# Side-chain swaps in a nanobody against FliT

An arginine projects from a helix of the flagellar protein FliT, offering a binder both a positive charge to pair with and a long stem to lie against. FliT is the target here, and the binder is a nanobody. All the structures and binding effects described are computed, and none is measured.

Target sequence: MIMVALKPEQQISAQVEQCRRLASVLTMTRQMLVDAGNGEWEQVAKRELERREDLAACFSDPVPAADVELVAQAMAALLHLNEELMAKLKIARTEVMMLAREHTRGQHAVDSYQAVDAGLRVIS

Starting nanobody: EVQLVESGGGLVQPGGSLTLSCAASGFTKEITIMAWYRQAPGKKRELVAGIITGGVTYYADSVKGRFTISRDNAKNSVYLQMNSLRAEDTAVYYCAADRLLRPSRREFEEYWGQGTLVTVSS

Folding the sequences together gives this model.
Amino acid sequence: MIMVALKPEQQISAQVEQCRRLASVLTMTRQMLVDAGNGEWEQVAKRELERREDLAACFSDPVPAADVELVAQAMAALLHLNEELMAKLKIARTEVMMLAREHTRGQHAVDSYQAVDAGLRVIS
Amino acid sequence: EVQLVESGGGLVQPGGSLTLSCAASGFTKEITIMAWYRQAPGKKRELVAGIITGGVTYYADSVKGRFTISRDNAKNSVYLQMNSLRAEDTAVYYCAADRLLRPSRREFEEYWGQGTLVTVSS
Repeated sequence: MIMVALKPEQQISAQVEQCRRLASVLTMTRQMLVDAGNGEWEQVAKRELERREDLAACFSDPVPAADVELVAQAMAALLHLNEELMAKLKIARTEVMMLAREHTRGQHAVDSYQAVDAGLRVIS
Repeated sequence: EVQLVESGGGLVQPGGSLTLSCAASGFTKEITIMAWYRQAPGKKRELVAGIITGGVTYYADSVKGRFTISRDNAKNSVYLQMNSLRAEDTAVYYCAADRLLRPSRREFEEYWGQGTLVTVSS
């Protein structure tokens, strides 16, 4: 019987844990972009809250000098994805505001029409 | 099931080059982290290079500038281009993958290949 070699869990450094934390944040942000593209803004909001906690954890400890380049690369990637997400949000909010404006204008026309109609009936 | 298969190991002279490949099967479309480790006789296994989703890479100081990790997401494969090889690079090289199970809990599942031997000798 051949023994399977044990995983080097004891050798996994704080750097590997930092890599895992950054990978989780990047994965969540990429999923948020997919959800936004599908109009699933409730999912985006939920995942933003989950991402926020992991983001805070990324900065809770000082960044070791050996990890500065890794963290910088990861943050640059995250900022780029975040900019794309904000652009999608801006478009979606503009569309909602335009639809709300059209609804309000339509309601004012109906109210005006009913006021005229009521006035005419009093004369007749 | 999930499998990682390394290839490309062999005997090379100092100053030579070698490309290691790791093919992943049974994974979802995206593997969060893929990495190469190595273990020389009588030494502990050490991280050589890694690549995180989005293309973020990391290298051990001992190989920086000489080794390049890259990834082909379409093939679910990761590569290690090793240049300017030295005797101290002699080791069994292992491919590893971390599959993210639950992002909000940072739950990962680790997978390891069987290793491929690289010998750098005059």

Residues are numbered sequentially along each chain, without an antibody scheme. The arginine is target Arg20, initially met by Asp98, Phe108 and Glu110 of the binder's CDR3 loop and Ile33 of CDR1.

## Methionine in place of Ile52, leucine in place of Arg106

What happens when the binder's CDR2 and CDR3 change together? Predicted affinity stays about level, so the starting design remains. The nanobody adopts a different pose: position 52 leaves target Cys19 and Ala23 for Phe59, Val71 and Met75, while position 106 leaves target Arg21 and Asp54 for Trp41. The result therefore says little about either swap at the original site.

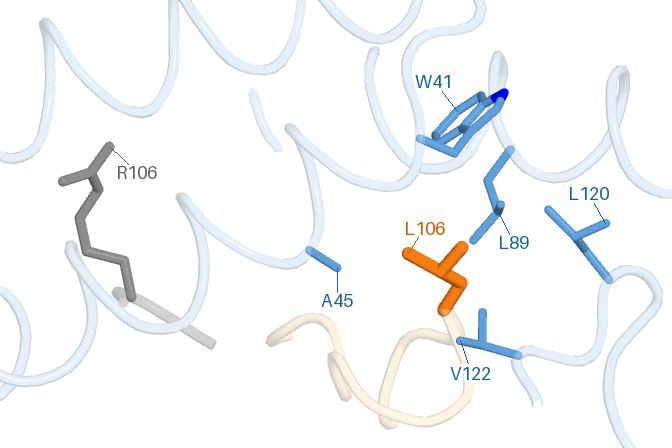
Leucine (orange) in place of binder Arg106 (gray), with target residues including Trp41, Ala45 and Leu89 (blue), and the old binder laid onto the new pose. In every panel, a dashed line is a polar contact in that particular model; the text follows the consensus of the predictions, so the two can differ.

## Lysine in place of Tyr58

How does a flexible, positive side chain compare with a ring in CDR2? The variant comes out ahead in the prediction and becomes the best design so far. Tyrosine lies against target Gln15 and hydrogen-bonds to it. Lysine bonds to that residue's backbone, runs along target Cys19 and Leu70, and forms a salt bridge with Asp67. A hydrocarbon stem with a charged tip seems to suit this mixed surface. Binder framework residues Tyr37 and Arg45 also reach target Ile12.

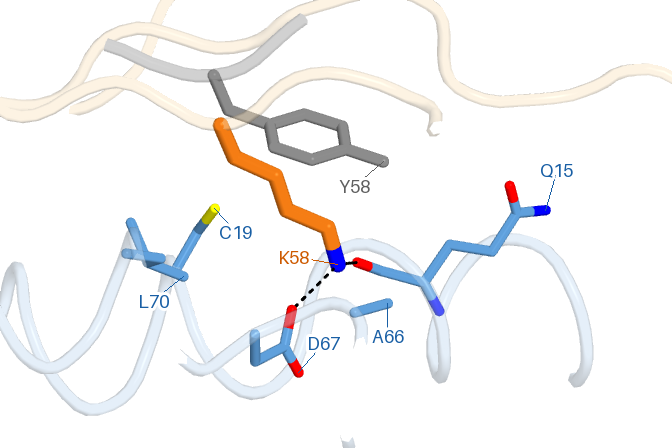
Lysine in place of binder Tyr58, with target Gln15, Cys19, Asp67 and Leu70.

## Valine in place of Ile33, aspartate in place of Glu110

What follows from shortening both of these binder side chains? Predicted affinity decreases, and both swaps are dropped. Val33 keeps target Cys19 and Arg20 but loses Ala23, and Asp110 only grazes Arg20, where glutamate makes a salt bridge. Reach appears to matter, though either swap could be responsible.

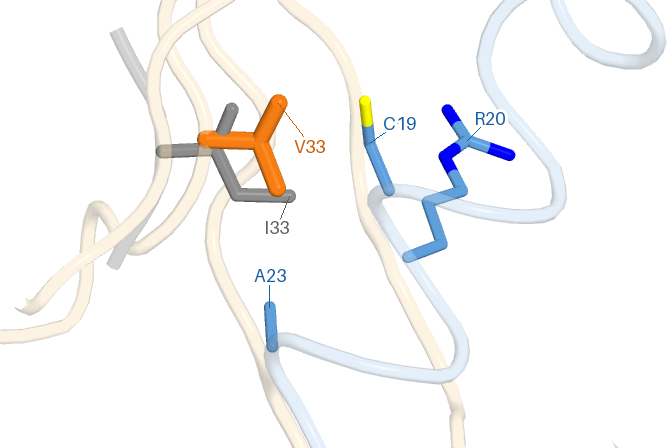
Valine in place of binder Ile33, with target Cys19, Arg20 and Ala23.

## Glutamate in place of Leu100

How does an acid fare at this CDR3 position? It comes out behind in the prediction. Leucine rests on target Ser24 and Thr27, whereas glutamate hydrogen-bonds to Ser24 and lets go of Thr27. The new bond probably does not repay the cost of partly burying a charge beside neutral residues.

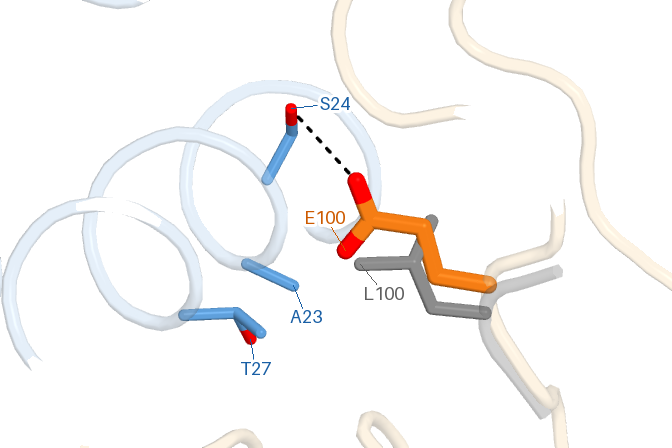
Glutamate in place of binder Leu100, with target Ala23, Ser24 and Thr27.

## Isoleucine in place of Val56

Does an extra carbon in CDR2 matter? Predicted affinity increases, and Ile56 joins Lys58 in the best design so far. Both side chains sit against target Gln73 and Ala74, so isoleucine may simply fill the space more snugly. Elsewhere, binder Thr53 gains a hydrogen bond to target Arg30, while binder Leu100 slips off target Ser24.

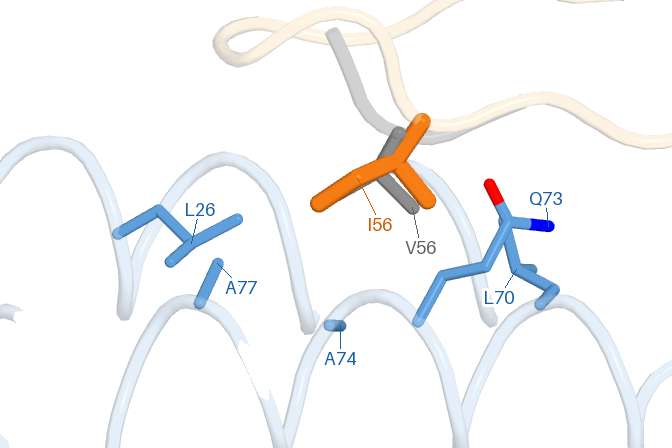
Isoleucine in place of binder Val56, with target Leu70, Gln73, Ala74 and Ala77.

## Arginine in place of Lys58, glutamate in place of Asp98

What if the binder keeps these charges on longer side chains? The prediction puts this variant behind the best design so far. Arg58 retains the bonds to target Gln15 and Asp67 but loses Cys19, and Glu98 still pairs with target Arg20. Binder Arg45 also leaves target Ile12. With the salt bridges intact, poorer fit at either position is the likelier explanation.

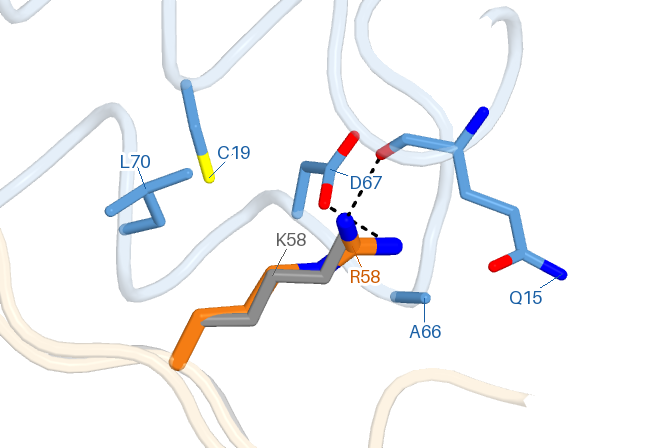
Arginine in place of binder Lys58, with target Gln15, Cys19, Asp67 and Leu70.

## Tyrosine in place of Leu100, leucine in place of Phe108

What comes of adding one ring to CDR3 and removing another? Predicted affinity decreases sharply. Position 100 leaves target Thr27 to lie on Arg20 and hydrogen-bond to Glu17, while position 108 stays on Arg20. The pose shifts, and CDR2 loses hydrogen bonds to target Arg30 and Gln73. Reshaping one loop apparently unseats another, though neither swap can be singled out.

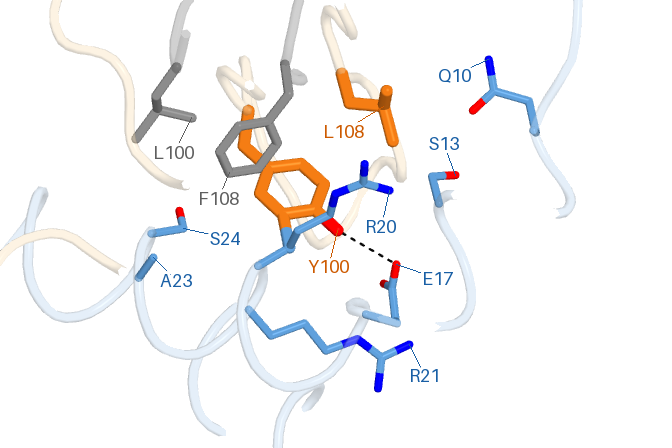
Tyrosine in place of binder Leu100 and leucine in place of Phe108, with target Glu17, Arg20 and Ser24.

## Leucine in place of both Thr32 and Thr57

How does the binder respond when these small polar residues become larger and nonpolar? It comes out far behind in the prediction. Leu32 settles against target Ala23 and Thr27, which threonine only brushes, and Leu57 keeps the backbone hydrogen bond to target Gln73. Binder Ile52 loses target Leu22, but the contacts do not explain so large a drop.

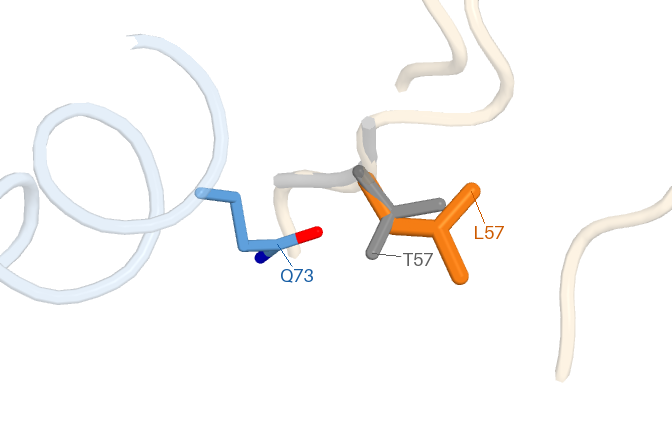
Leucine in place of binder Thr57, with target Gln73.

## Arginine in place of Ile33

What does a positive charge do at this CDR1 position? Predicted affinity decreases greatly, and no reliable bound structure emerges. Isoleucine nestles against target Cys19, Arg20 and Ala23. Arginine plausibly crowds that space and brings a like charge close to Arg20.

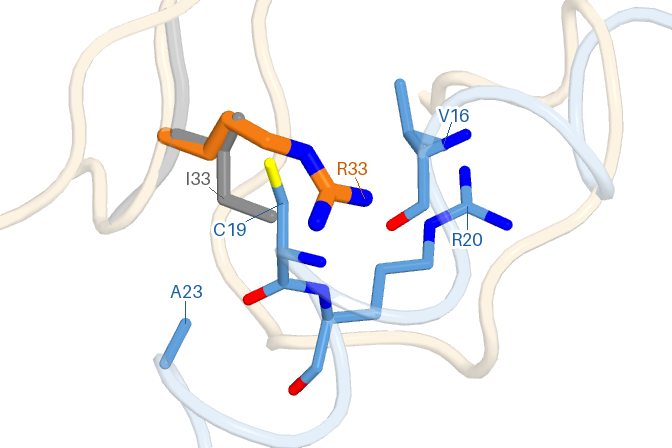
Arginine in place of binder Ile33, laid onto the earlier design's pose, with target Val16, Cys19, Arg20 and Ala23.

## Tryptophan in place of Lys58

How does a large ring compare with the binder's lysine? It comes out behind in the prediction. Tryptophan still covers target Cys19 and Leu70, but gives up the Asp67 salt bridge and the bond to the Gln15 backbone. The pose shifts, and binder Tyr37 and Arg45 leave target Ile12. Nonpolar contact alone seems insufficient here.

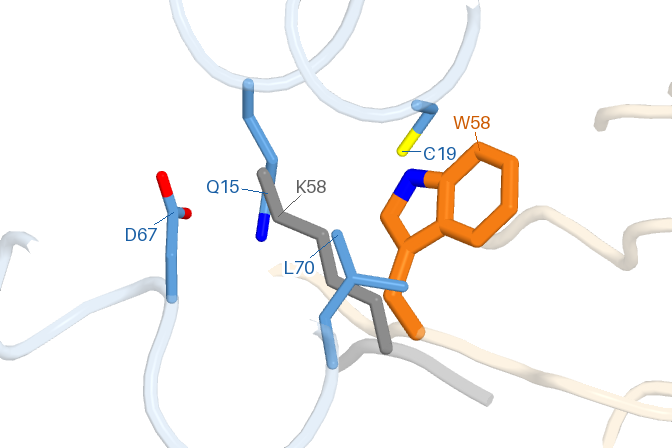
Tryptophan in place of binder Lys58, with target Gln15, Cys19, Asp67 and Leu70.

## Asparagine in place of Lys58

And a short, neutral, polar side chain in the same spot? The decrease in predicted affinity is large. Of lysine's target partners, asparagine keeps only Leu70, and the same framework contacts with target Ile12 disappear. It likely lacks both the charge for Asp67 and the length to cover Cys19.

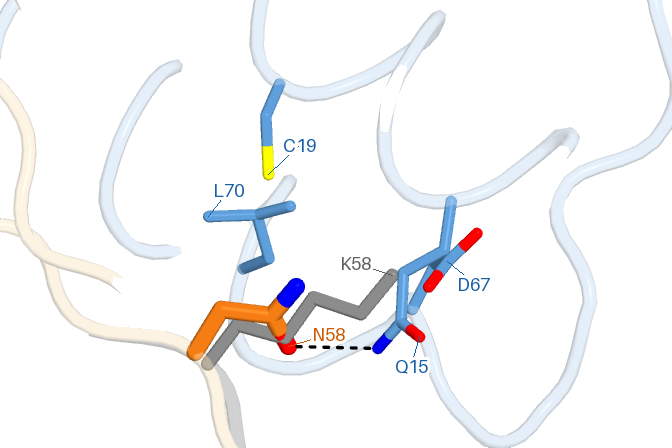
Asparagine in place of binder Lys58, with target Gln15, Cys19, Asp67 and Leu70.

## Methionine in place of Ile52

What does this CDR2 swap do on its own? Predicted affinity decreases. Methionine touches target Cys19, Leu22 and Ala23 just as isoleucine does, but binder Arg45 loses target Ile12 and binder Thr53 loses its bond to target Arg30. The stiffer, branched isoleucine may seat the loop more firmly in this pose.

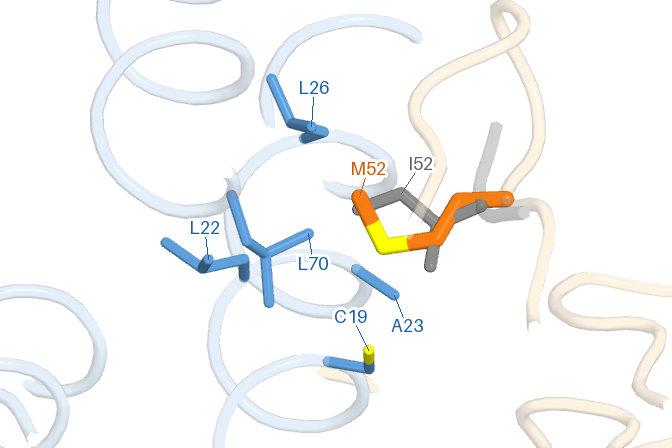
Methionine in place of binder Ile52, with target Cys19, Leu22 and Ala23.

## Aspartate in place of Arg106

What is the effect of reversing this CDR3 charge? The variant falls behind in the prediction. Arginine forms salt bridges with target Glu17 and Asp54, although it lies against the like-charged Arg21. Aspartate makes no lasting contact with the target. It is probably repelled by those acids and too short to offer packing in exchange.

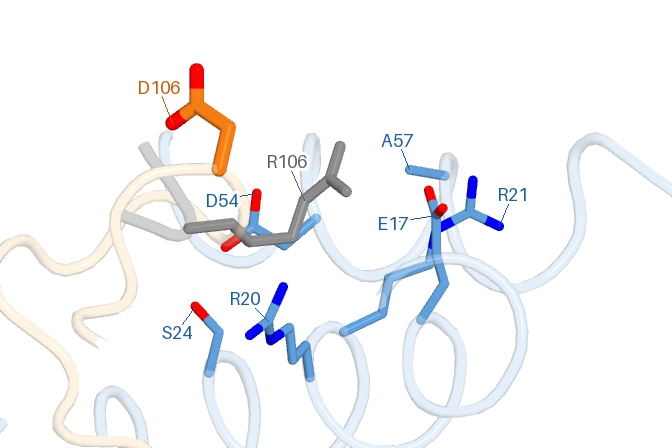
Aspartate in place of binder Arg106, with target Glu17, Arg21 and Asp54.

## Serine in place of Gly55, glutamate in place of Lys58

How does CDR2 take an added side chain together with a reversed charge? Predicted affinity decreases steeply, and the nanobody cannot be placed with confidence. Gly55 only skims target Gln73, while Lys58 pairs with target Asp67. Glutamate would presumably repel that acid, though losing glycine's flexibility could also contribute.

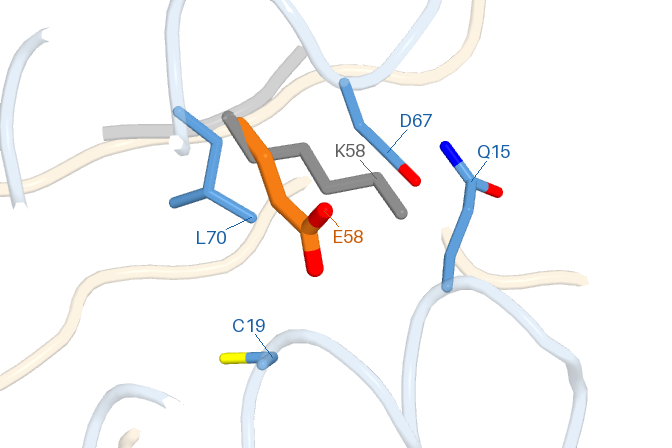
Glutamate in place of binder Lys58, with target Gln15, Cys19, Asp67 and Leu70.

## Leucine in place of Ile33, tyrosine in place of Arg106

What results from different branching in CDR1 and a neutral ring in CDR3? Predicted affinity increases, and both swaps are kept. Position 33 moves from target Cys19, Arg20 and Ala23 to Val16. Tyr106 gives up arginine's salt bridges, avoids its like-charge encounter with target Arg21, and lies across Arg20, Ala23 and Ser24. Binder Arg105 gains a backbone hydrogen bond to target Asp54. The new packing may outweigh the lost charge pairs, but neither swap is tested alone.

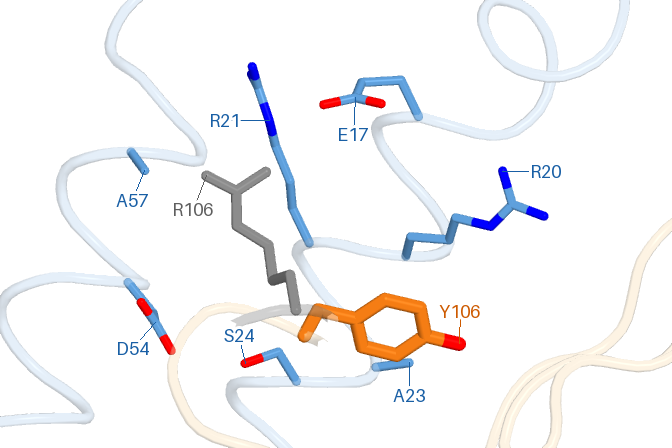
Tyrosine in place of binder Arg106, with target Arg20, Arg21, Ala23, Ser24 and Asp54.

## The design with Leu33, Ile56, Lys58 and Tyr106

This last variant is the best overall. It comes out far ahead of the start in the prediction, and its interface is modelled with confidence.

Final nanobody: EVQLVESGGGLVQPGGSLTLSCAASGFTKEITLMAWYRQAPGKKRELVAGIITGGITKYADSVKGRFTISRDNAKNSVYLQMNSLRAEDTAVYYCAADRLLRPSRYEFEEYWGQGTLVTVSS

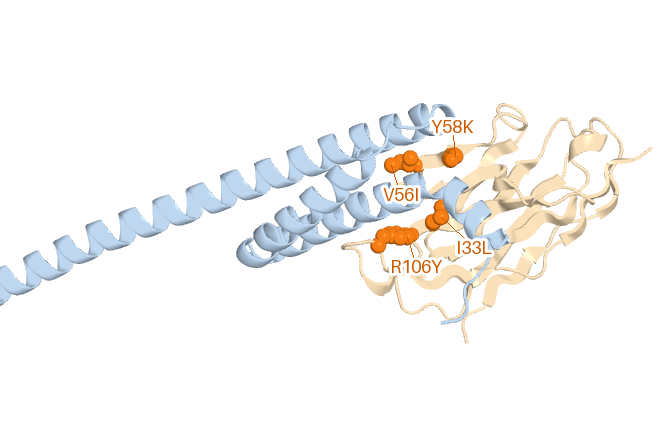
The whole final complex, with the target pale blue, the binder pale orange, and side chains that differ from the start as orange spheres.

## What FliT wants from a binder

In CDR2, the predictions favor lysine at binder position 58, where it spans target Cys19 and Leu70 and bonds to Gln15 and Asp67. They also favor isoleucine at 52 and 56, against target Cys19, Leu22 and Ala23, and Gln73 and Ala74, respectively.

Around target Arg20, the favored binder supplies the acids Asp98 and Glu110 and the rings Tyr106 and Phe108, with Leu33 nearby on target Val16. Support for these choices comes largely from paired swaps. Binder Leu100 covers target Thr27, and the framework rests on target Ile12.

The predictions disfavor arginine at binder position 33, acids at 100 or 106, and every tested replacement for Lys58. They also argue against assuming that the same charge or more bulk will do, since length and shape appear to matter across this helical surface.